Editing a nanobody against a YCII-related domain-containing protein

The surface this nanobody covers on its target, a YCII-related domain-containing protein, combines a helix bearing phenylalanines, largely hydrophobic strands, and loops rich in glycine and acidic residues. All the structures and effects described here are computed predictions for the interface, not measurements.

Target sequence: MKYALLLMGHKQDPSCGAEGGADPEAFFAFDREITEAGIVVSSFALEDPDQGVWVGSDDRGERIVSSGPFAEVQEFVGGTYIIDVADLDEAIEWARRSPGSEPGGHVEIRPVAPY

Starting nanobody: QVQLQESGGGLVQPGGSLRLSCAASGSDFEYLSMGWYRQPPGKQREWVATINSRGITTYADSVKGRFAISRDNAKNTVYLQMNDLKPEDTAVYYCNAFFYVYHSWGQGTQVTVSS

A model of the two together, with the target as the first chain:
């Protein structure tokens, strides 16, 4: 079964205390572990969503382009692993081990569609 | 976790220059995407500039051509050179470290541009 582990970040206010701040070593340790398990189909890490570009339509149906993350959305995708595991319970265990599920972020697990 | 400390803020006349510094400690600086954000009086925090771990820079449209971000990995330091400063650049400037889904923030340094 193929599952996407979507590592989700949350927009943070610097006036609130920082919790679960950046820790590259913890992520690299996890990346080695999941990669060595031989289950990773594909993975990538994304740059800050503030560097992103949004392409959509206005109320009149005209295509528009804007800089930055989606308006109205407080969460962003930081990256993903596509994994091939026996079942959802196995995918959940990998998500629990991820630094991305510690306070300040979360992991969303989605089955990969057959198409 | 990464800890960040900004310096170099102050009062400057329009058309003047300042150089902000941000010292990082407590992590593998070479893997971090480093950036600057600012919060103008009465407004939400906004992105200013980013330099990723490979040295690729990006800028908000409002500062392109006037601001330059750089990093010195030997000193674990990121810089923001601000030229041709305008009253609308008045804000608290925050250093940011980004890795995957997490931001780490400094406490901020005040920049005031007024005659």
């Amino acid at each position: 079964m193929k599952y996407a582990l979507l590592l989700m970040g949350h927009k943070q206010d610097p006036s609130c205390g920082a919790e679960g701040g950046a820790d590259p070593e913890a992520f690299f340790a996890f990346d080695r572990e999941i990669t060595e398990a031989g289950i990773v189909v594909s993975s990538f890490a994304l740059e800050d969503p503030d560097q992103g570009v949004w392409v959509g339509s206005d109320d009149r149906g005209e295509r528009i382009v804007s800089s930055g993350p989606f308006a109205e959305v407080q969460e962003f995708v930081g990256g993903t692993y596509i994994i091939d595991v026996a079942d959802l319970d196995e995918a959940i265990e990998w998500a629990r081990r991820s630094p991305g599920s510690e306070p300040g972020g979360h992991v969303e697990i989605r089955p990969v569609a057959p198409y | 976790q990464v800890q960040l400390q900004e310096s170099g803020g102050g009062l400057v006349q329009p058309g003047g220059s300042l150089r902000l510094s941000c010292a990082a400690s407590g992590s593998d600086f070479e893997y971090l995407s480093m950036g600057w954000y600012r919060q103008p009086p009465g407004k939400q925090r906004e992105w200013v500039a980013t330099i990723n771990s490979r040295g690729i820079t990006t800028y908000a449209d409002s500062v392109k051509g006037r601001f330059a971000i750089s990093r010195d990995n030997a000193k674990n330091t990121v810089y923001l050179q601000m030229n041709d400063l305008k009253p609308e650049d008045t804000a608290v400037y925050y250093c940011n470290a980004f890795f995957y889904v997490y931001h780490s923030w400094g406490q901020g340094t005040q920049v005031t541009v007024s005659s």

Numbering runs sequentially along each chain and follows no antibody scheme. Each round edits the best binder so far, the incumbent, and is compared with it.

What happens when T50S in CDR2 is paired with F99I in CDR3? Predicted affinity falls, and the starting design stays. Binder Thr50 originally rests against target Gln51, and binder Phe99 against target Pro24, Phe27 and Phe28. The variant cannot be placed reliably. Losing a ring beside the target's phenylalanines is a plausible cost, but neither edit is tested alone.

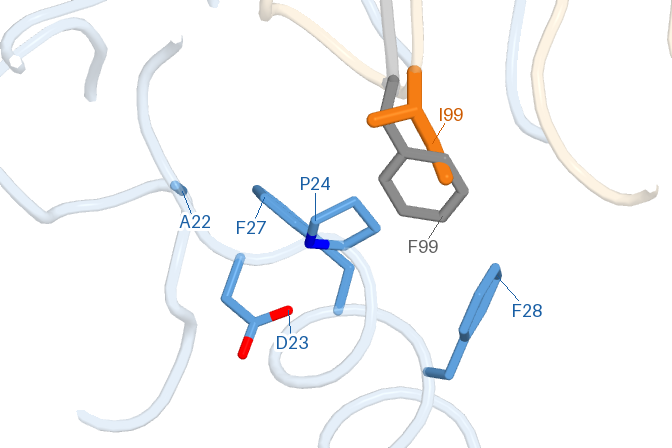
F99I near target Pro24, Phe27 and Phe28, with the old side chain gray, the new one orange and target residues blue. Dashes in these pictures mark polar contacts in a single prediction; the description keeps to bonds found in a majority of the models.

How do V101F and Y102Q, both in CDR3, fare? Predicted affinity is about level, so neither is kept. Binder Phe101 retains target Leu7 and Gly9, exchanging Met8 for Phe76 and Gly100. Binder Tyr102 hydrogen-bonds to the target backbone at Pro99 and Glu102, whereas glutamine bonds at Asp23. The new contacts may roughly offset those lost.

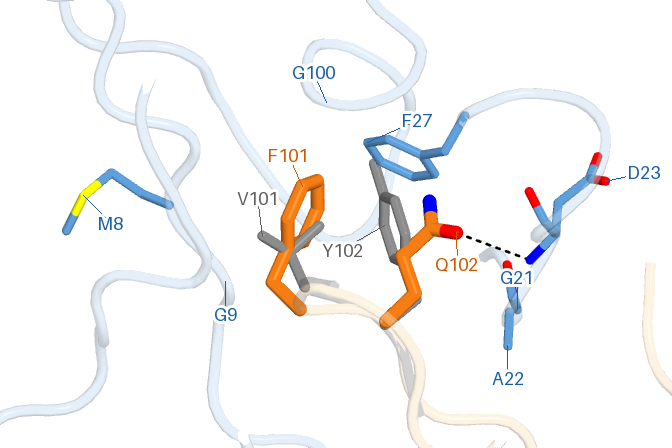
V101F and Y102Q near target Met8, Gly9, Asp23 and Gly100.

What does D28Y do in CDR1? It brings a predicted gain and becomes the incumbent. Binder Asp28 holds a negative charge close to target Glu25, while tyrosine lies against Pro24, Glu25 and Phe28 of the target helix. The edit probably both relieves repulsion and buries more surface. Nearby, binder Ser53 replaces Asn52 in hydrogen-bonding to target Glu47.

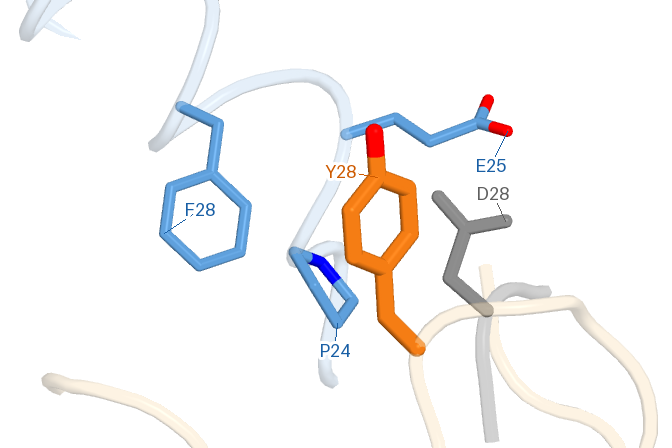
D28Y beside target Pro24, Glu25 and Phe28.

What follows when F99Y adds a hydroxyl in CDR3? The design is predicted to bind worse, and the edit is dropped. The ring still meets target Pro24 and Phe27 but leaves Phe28, and binder Val2 loses its backbone hydrogen bond with target Ala22. A polar tip seems poorly suited to this hydrophobic patch.

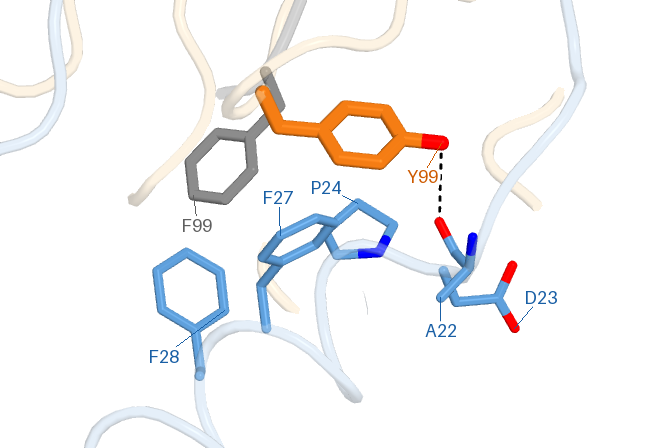
F99Y beside target Pro24, Phe27 and Phe28.

How does CDR1 take L32P together with S33T? The predicted loss is large, and both are discarded. In the incumbent, Leu32 touches target Pro24, and binder Ser33 grazes target Glu47 and Asp48. No dependable pose emerges for the variant. Proline restricts the backbone and could distort the loop, although the threonine may also contribute.

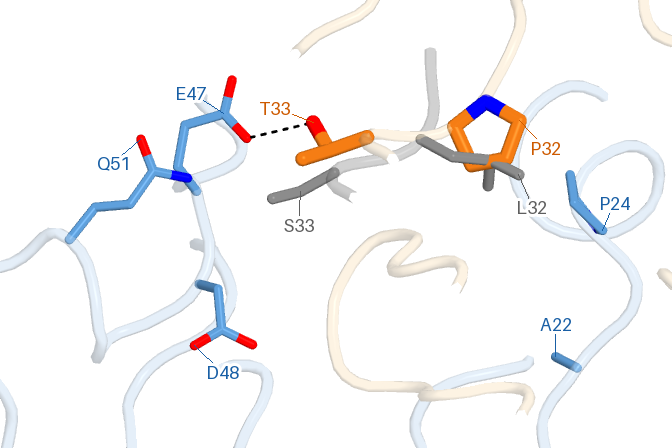
L32P and S33T near target Pro24, Glu47 and Asp48.

What is the effect of N96I at the base of CDR3? The calculation disfavors it, so asparagine stays. Binder Asn96 only brushes target Asp48, and isoleucine finds no lasting partner. Elsewhere, binder Phe98 loses target Pro49 and Phe76, and binder Tyr102 loses target Phe27, suggesting that this position helps arrange the loop.

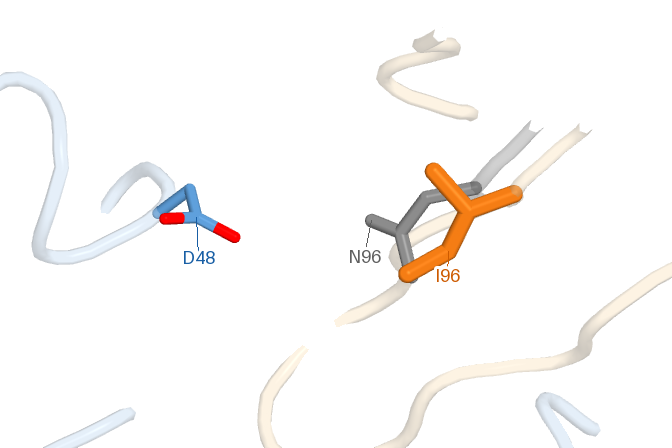
N96I beside target Asp48.

What about N96D at the same position? Predicted affinity is essentially unchanged, and the incumbent remains. The new carboxylate sits near the like charge of target Asp48, and binder Phe98 loses contact with target Glu47. Those changes would suggest a cost, so perhaps keeping the shape of asparagine matters more here than charge.

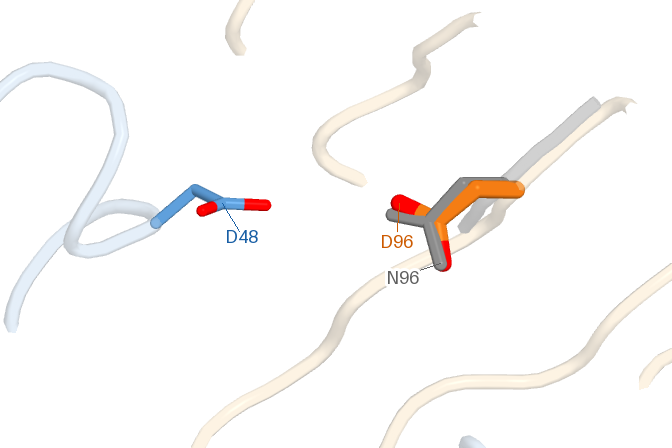
N96D beside target Asp48.

What comes of F98D in CDR3? Predicted affinity drops sharply, and the edit is rejected. Binder Phe98 spans target Glu47, Asp48, Pro49 and Phe76, while the variant has no trustworthy placement. Aspartate probably fails twice over, removing a broad ring and bringing negative charge to an acidic loop.

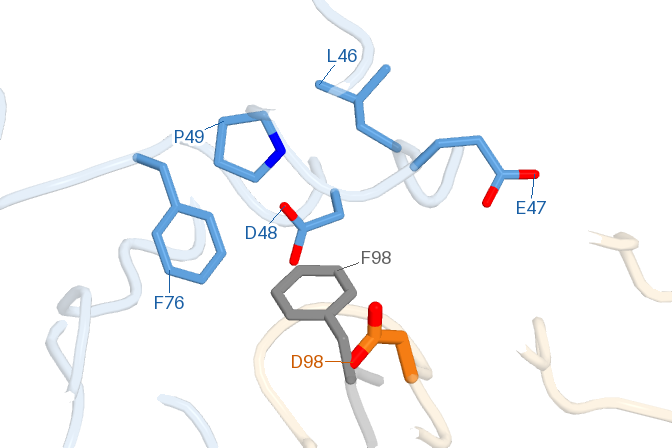
F98D near target Glu47, Asp48, Pro49 and Phe76.

How does the binder respond to Y28D with V101T? It is predicted to bind worse, so the incumbent stands. The variant's pose is uncertain, including whether threonine keeps valine's contacts with target Leu7, Met8 and Gly9. Y28D reverses the earlier gain beside target Glu25 and could explain the loss, leaving the effect of V101T unknown.

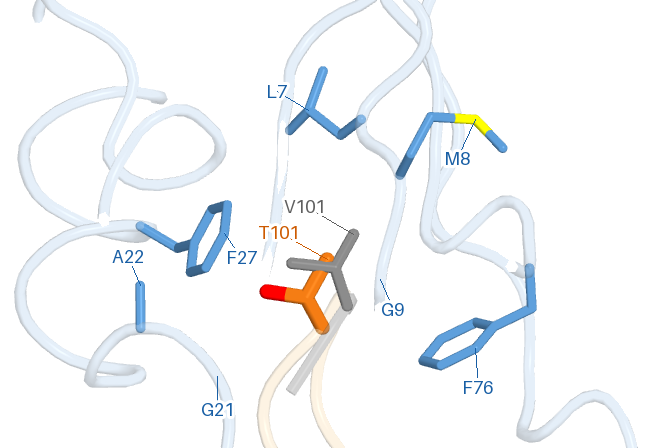
V101T near target Leu7, Met8 and Gly9.

What happens when N96Q lengthens the amide side chain? The result is a predicted loss, and the edit is set aside. Glutamine turns a glancing contact with target Asp48 into a hydrogen bond, but the binder shifts and its Val2 separates from target Ala22. Taken with isoleucine and aspartate, this suggests a preference for a short polar side chain.

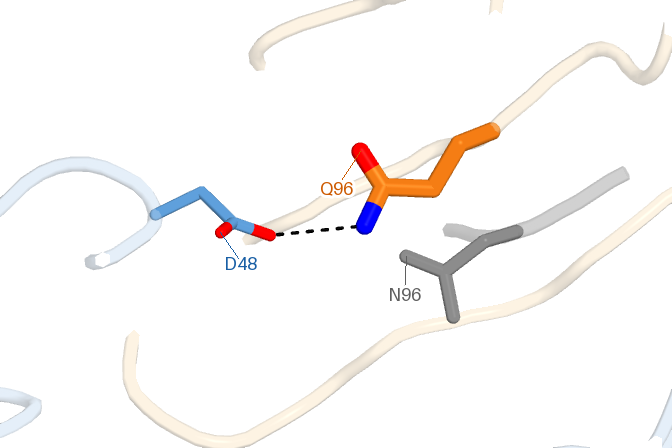
N96Q beside target Asp48.

How does L32M fare in CDR1? Predicted affinity is lower, and leucine is retained. Both side chains touch target Pro24, so the local contacts do not explain the result. Elsewhere the changes are mixed: binder Val101 gains target Phe76, for example, while binder Val2 loses its hold on target Ala22.

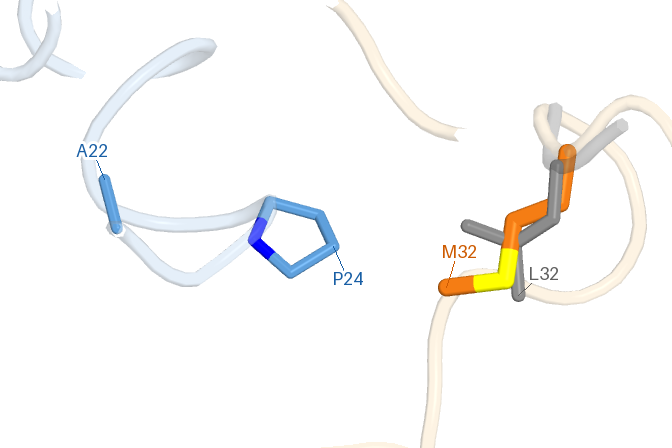
L32M near target Ala22 and Pro24.

What do Y100A and H103N do together in CDR3? Predicted affinity rises, and both enter the incumbent. Binder Tyr100 reaches target Leu7, Phe27, Ala45, Gly78 and Gly79, of which alanine keeps only Phe27. Binder Asn103, like the histidine before it, merely skims the surface. The contacts offer no clear reason for the gain. Smaller side chains may ease crowding, but neither edit can take sole credit.

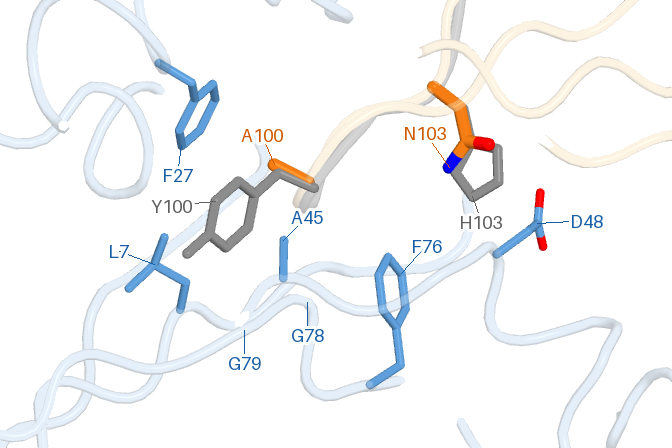
Y100A and H103N near target Leu7, Phe27, Asp48 and Phe76.

What does F99Y do in this altered loop? It is strongly disfavored by the calculation, and phenylalanine stays. Tyrosine leaves both target Phe27 and Phe28, lying instead along target Ala22, Asp23 and Pro24 and hydrogen-bonding to the Ala22 backbone. That bond apparently cannot repay the lost aromatic packing.

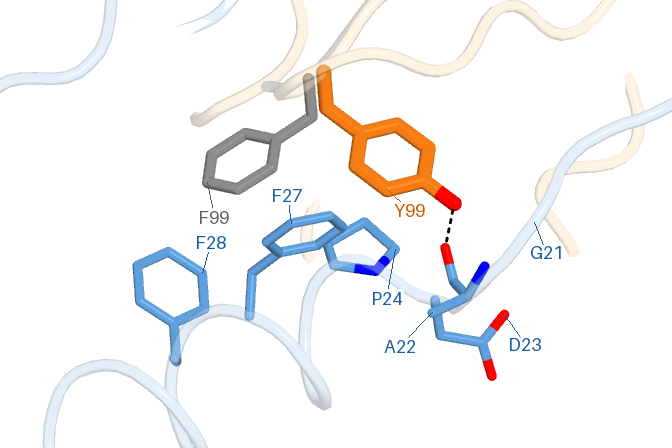
F99Y near target Ala22, Asp23, Pro24, Phe27 and Phe28.

What results from Y102W in CDR3? The design is predicted to bind far worse and is not kept. Binder Tyr102 nestles among target glycines and hydrogen-bonds to the backbone of target Pro99, Gly100 and Glu102. Tryptophan instead bonds to target Glu19 and lies along Gly21 to Pro24, and the binder's pose moves. The larger ring, lacking a hydroxyl, probably cannot fit the tyrosine's site.

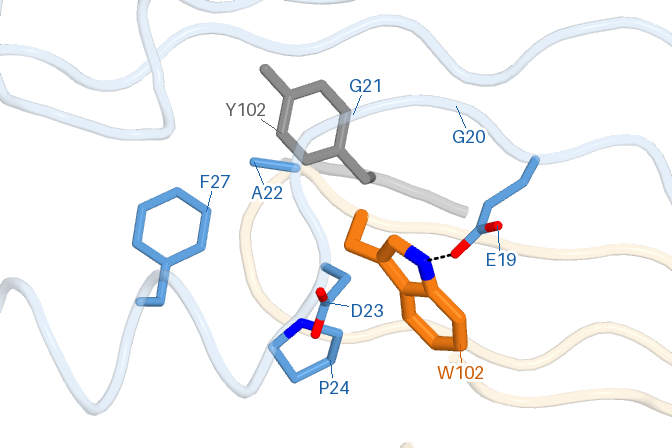
Y102W near target Glu19, Gly21, Ala22, Asp23 and Pro24.

How does CDR3 take V101N with N103Y? The predicted gain is large, and both are carried forward. Binder Asn101 keeps valine's contacts with target Leu7 and Met8 and adds hydrogen bonds to the backbone of target Met8 and Gly100. Binder Tyr103 replaces fleeting contacts with a hydrogen bond to target Asp48 and packing against Asp48, Pro49 and Phe76. Binder Ser33 also gains hydrogen bonds to that acidic loop. Both edits plausibly help, though their shares cannot be separated.

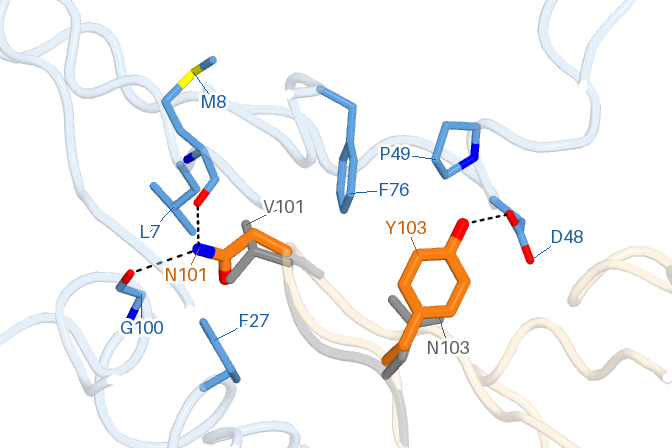
V101N and N103Y near target Met8, Asp48, Pro49, Phe76 and Gly100.

What happens when Y28F in CDR1 accompanies F99V in CDR3? Predicted affinity falls, leaving the incumbent in place. Binder Phe28 touches the same helix residues as the tyrosine, but binder Val99 hardly reaches target Pro24 and loses target Phe27 and Phe28. The contacts point toward F99V as the cost, although this round does not isolate it.

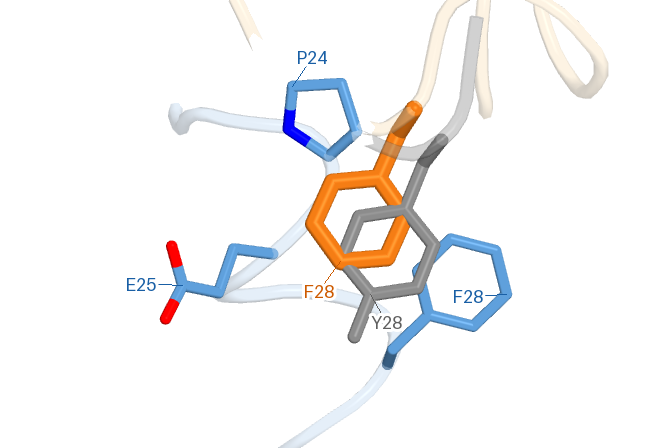
Y28F beside target Pro24, Glu25 and Phe28.

The best design overall carries D28Y, Y100A, V101N and H103Y relative to the start. It is predicted to bind far better than the starting nanobody, and its interface is modelled with confidence.

Final nanobody: QVQLQESGGGLVQPGGSLRLSCAASGSYFEYLSMGWYRQPPGKQREWVATINSRGITTYADSVKGRFAISRDNAKNTVYLQMNDLKPEDTAVYYCNAFFANYYSWGQGTQVTVSS

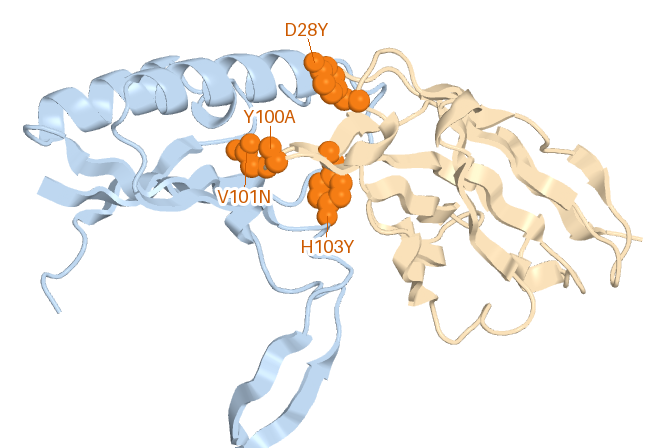
The whole final complex, with the target pale blue, the binder pale orange and side chains that differ from the start as orange spheres.

The predictions favor a binder that covers this target with well-placed aromatic rings. Against the helix carrying target Pro24, Phe27 and Phe28, they favor tyrosine at binder position 28 and phenylalanine at 99. Over target Asp48, Pro49 and Phe76, they favor binder Phe98 and Tyr103. Exposed target backbone suits hydrogen-bonding side chains, supplied by binder Asn101 and Tyr102. Alanine suffices at binder position 100, and 96 does best short and polar. The support for binder Ala100, Asn101 and Tyr103 comes from paired edits.

The predictions disfavor aspartate at binder positions 28 and 98, which face acidic target residues, as well as tyrosine at 99, tryptophan at 102, and isoleucine or glutamine at 96. Every variant that replaces binder Leu32 or Phe99 is predicted to bind worse. New hydrogen bonds are favored when they accompany good packing, and disfavored when they come with a displaced ring or a shifted pose.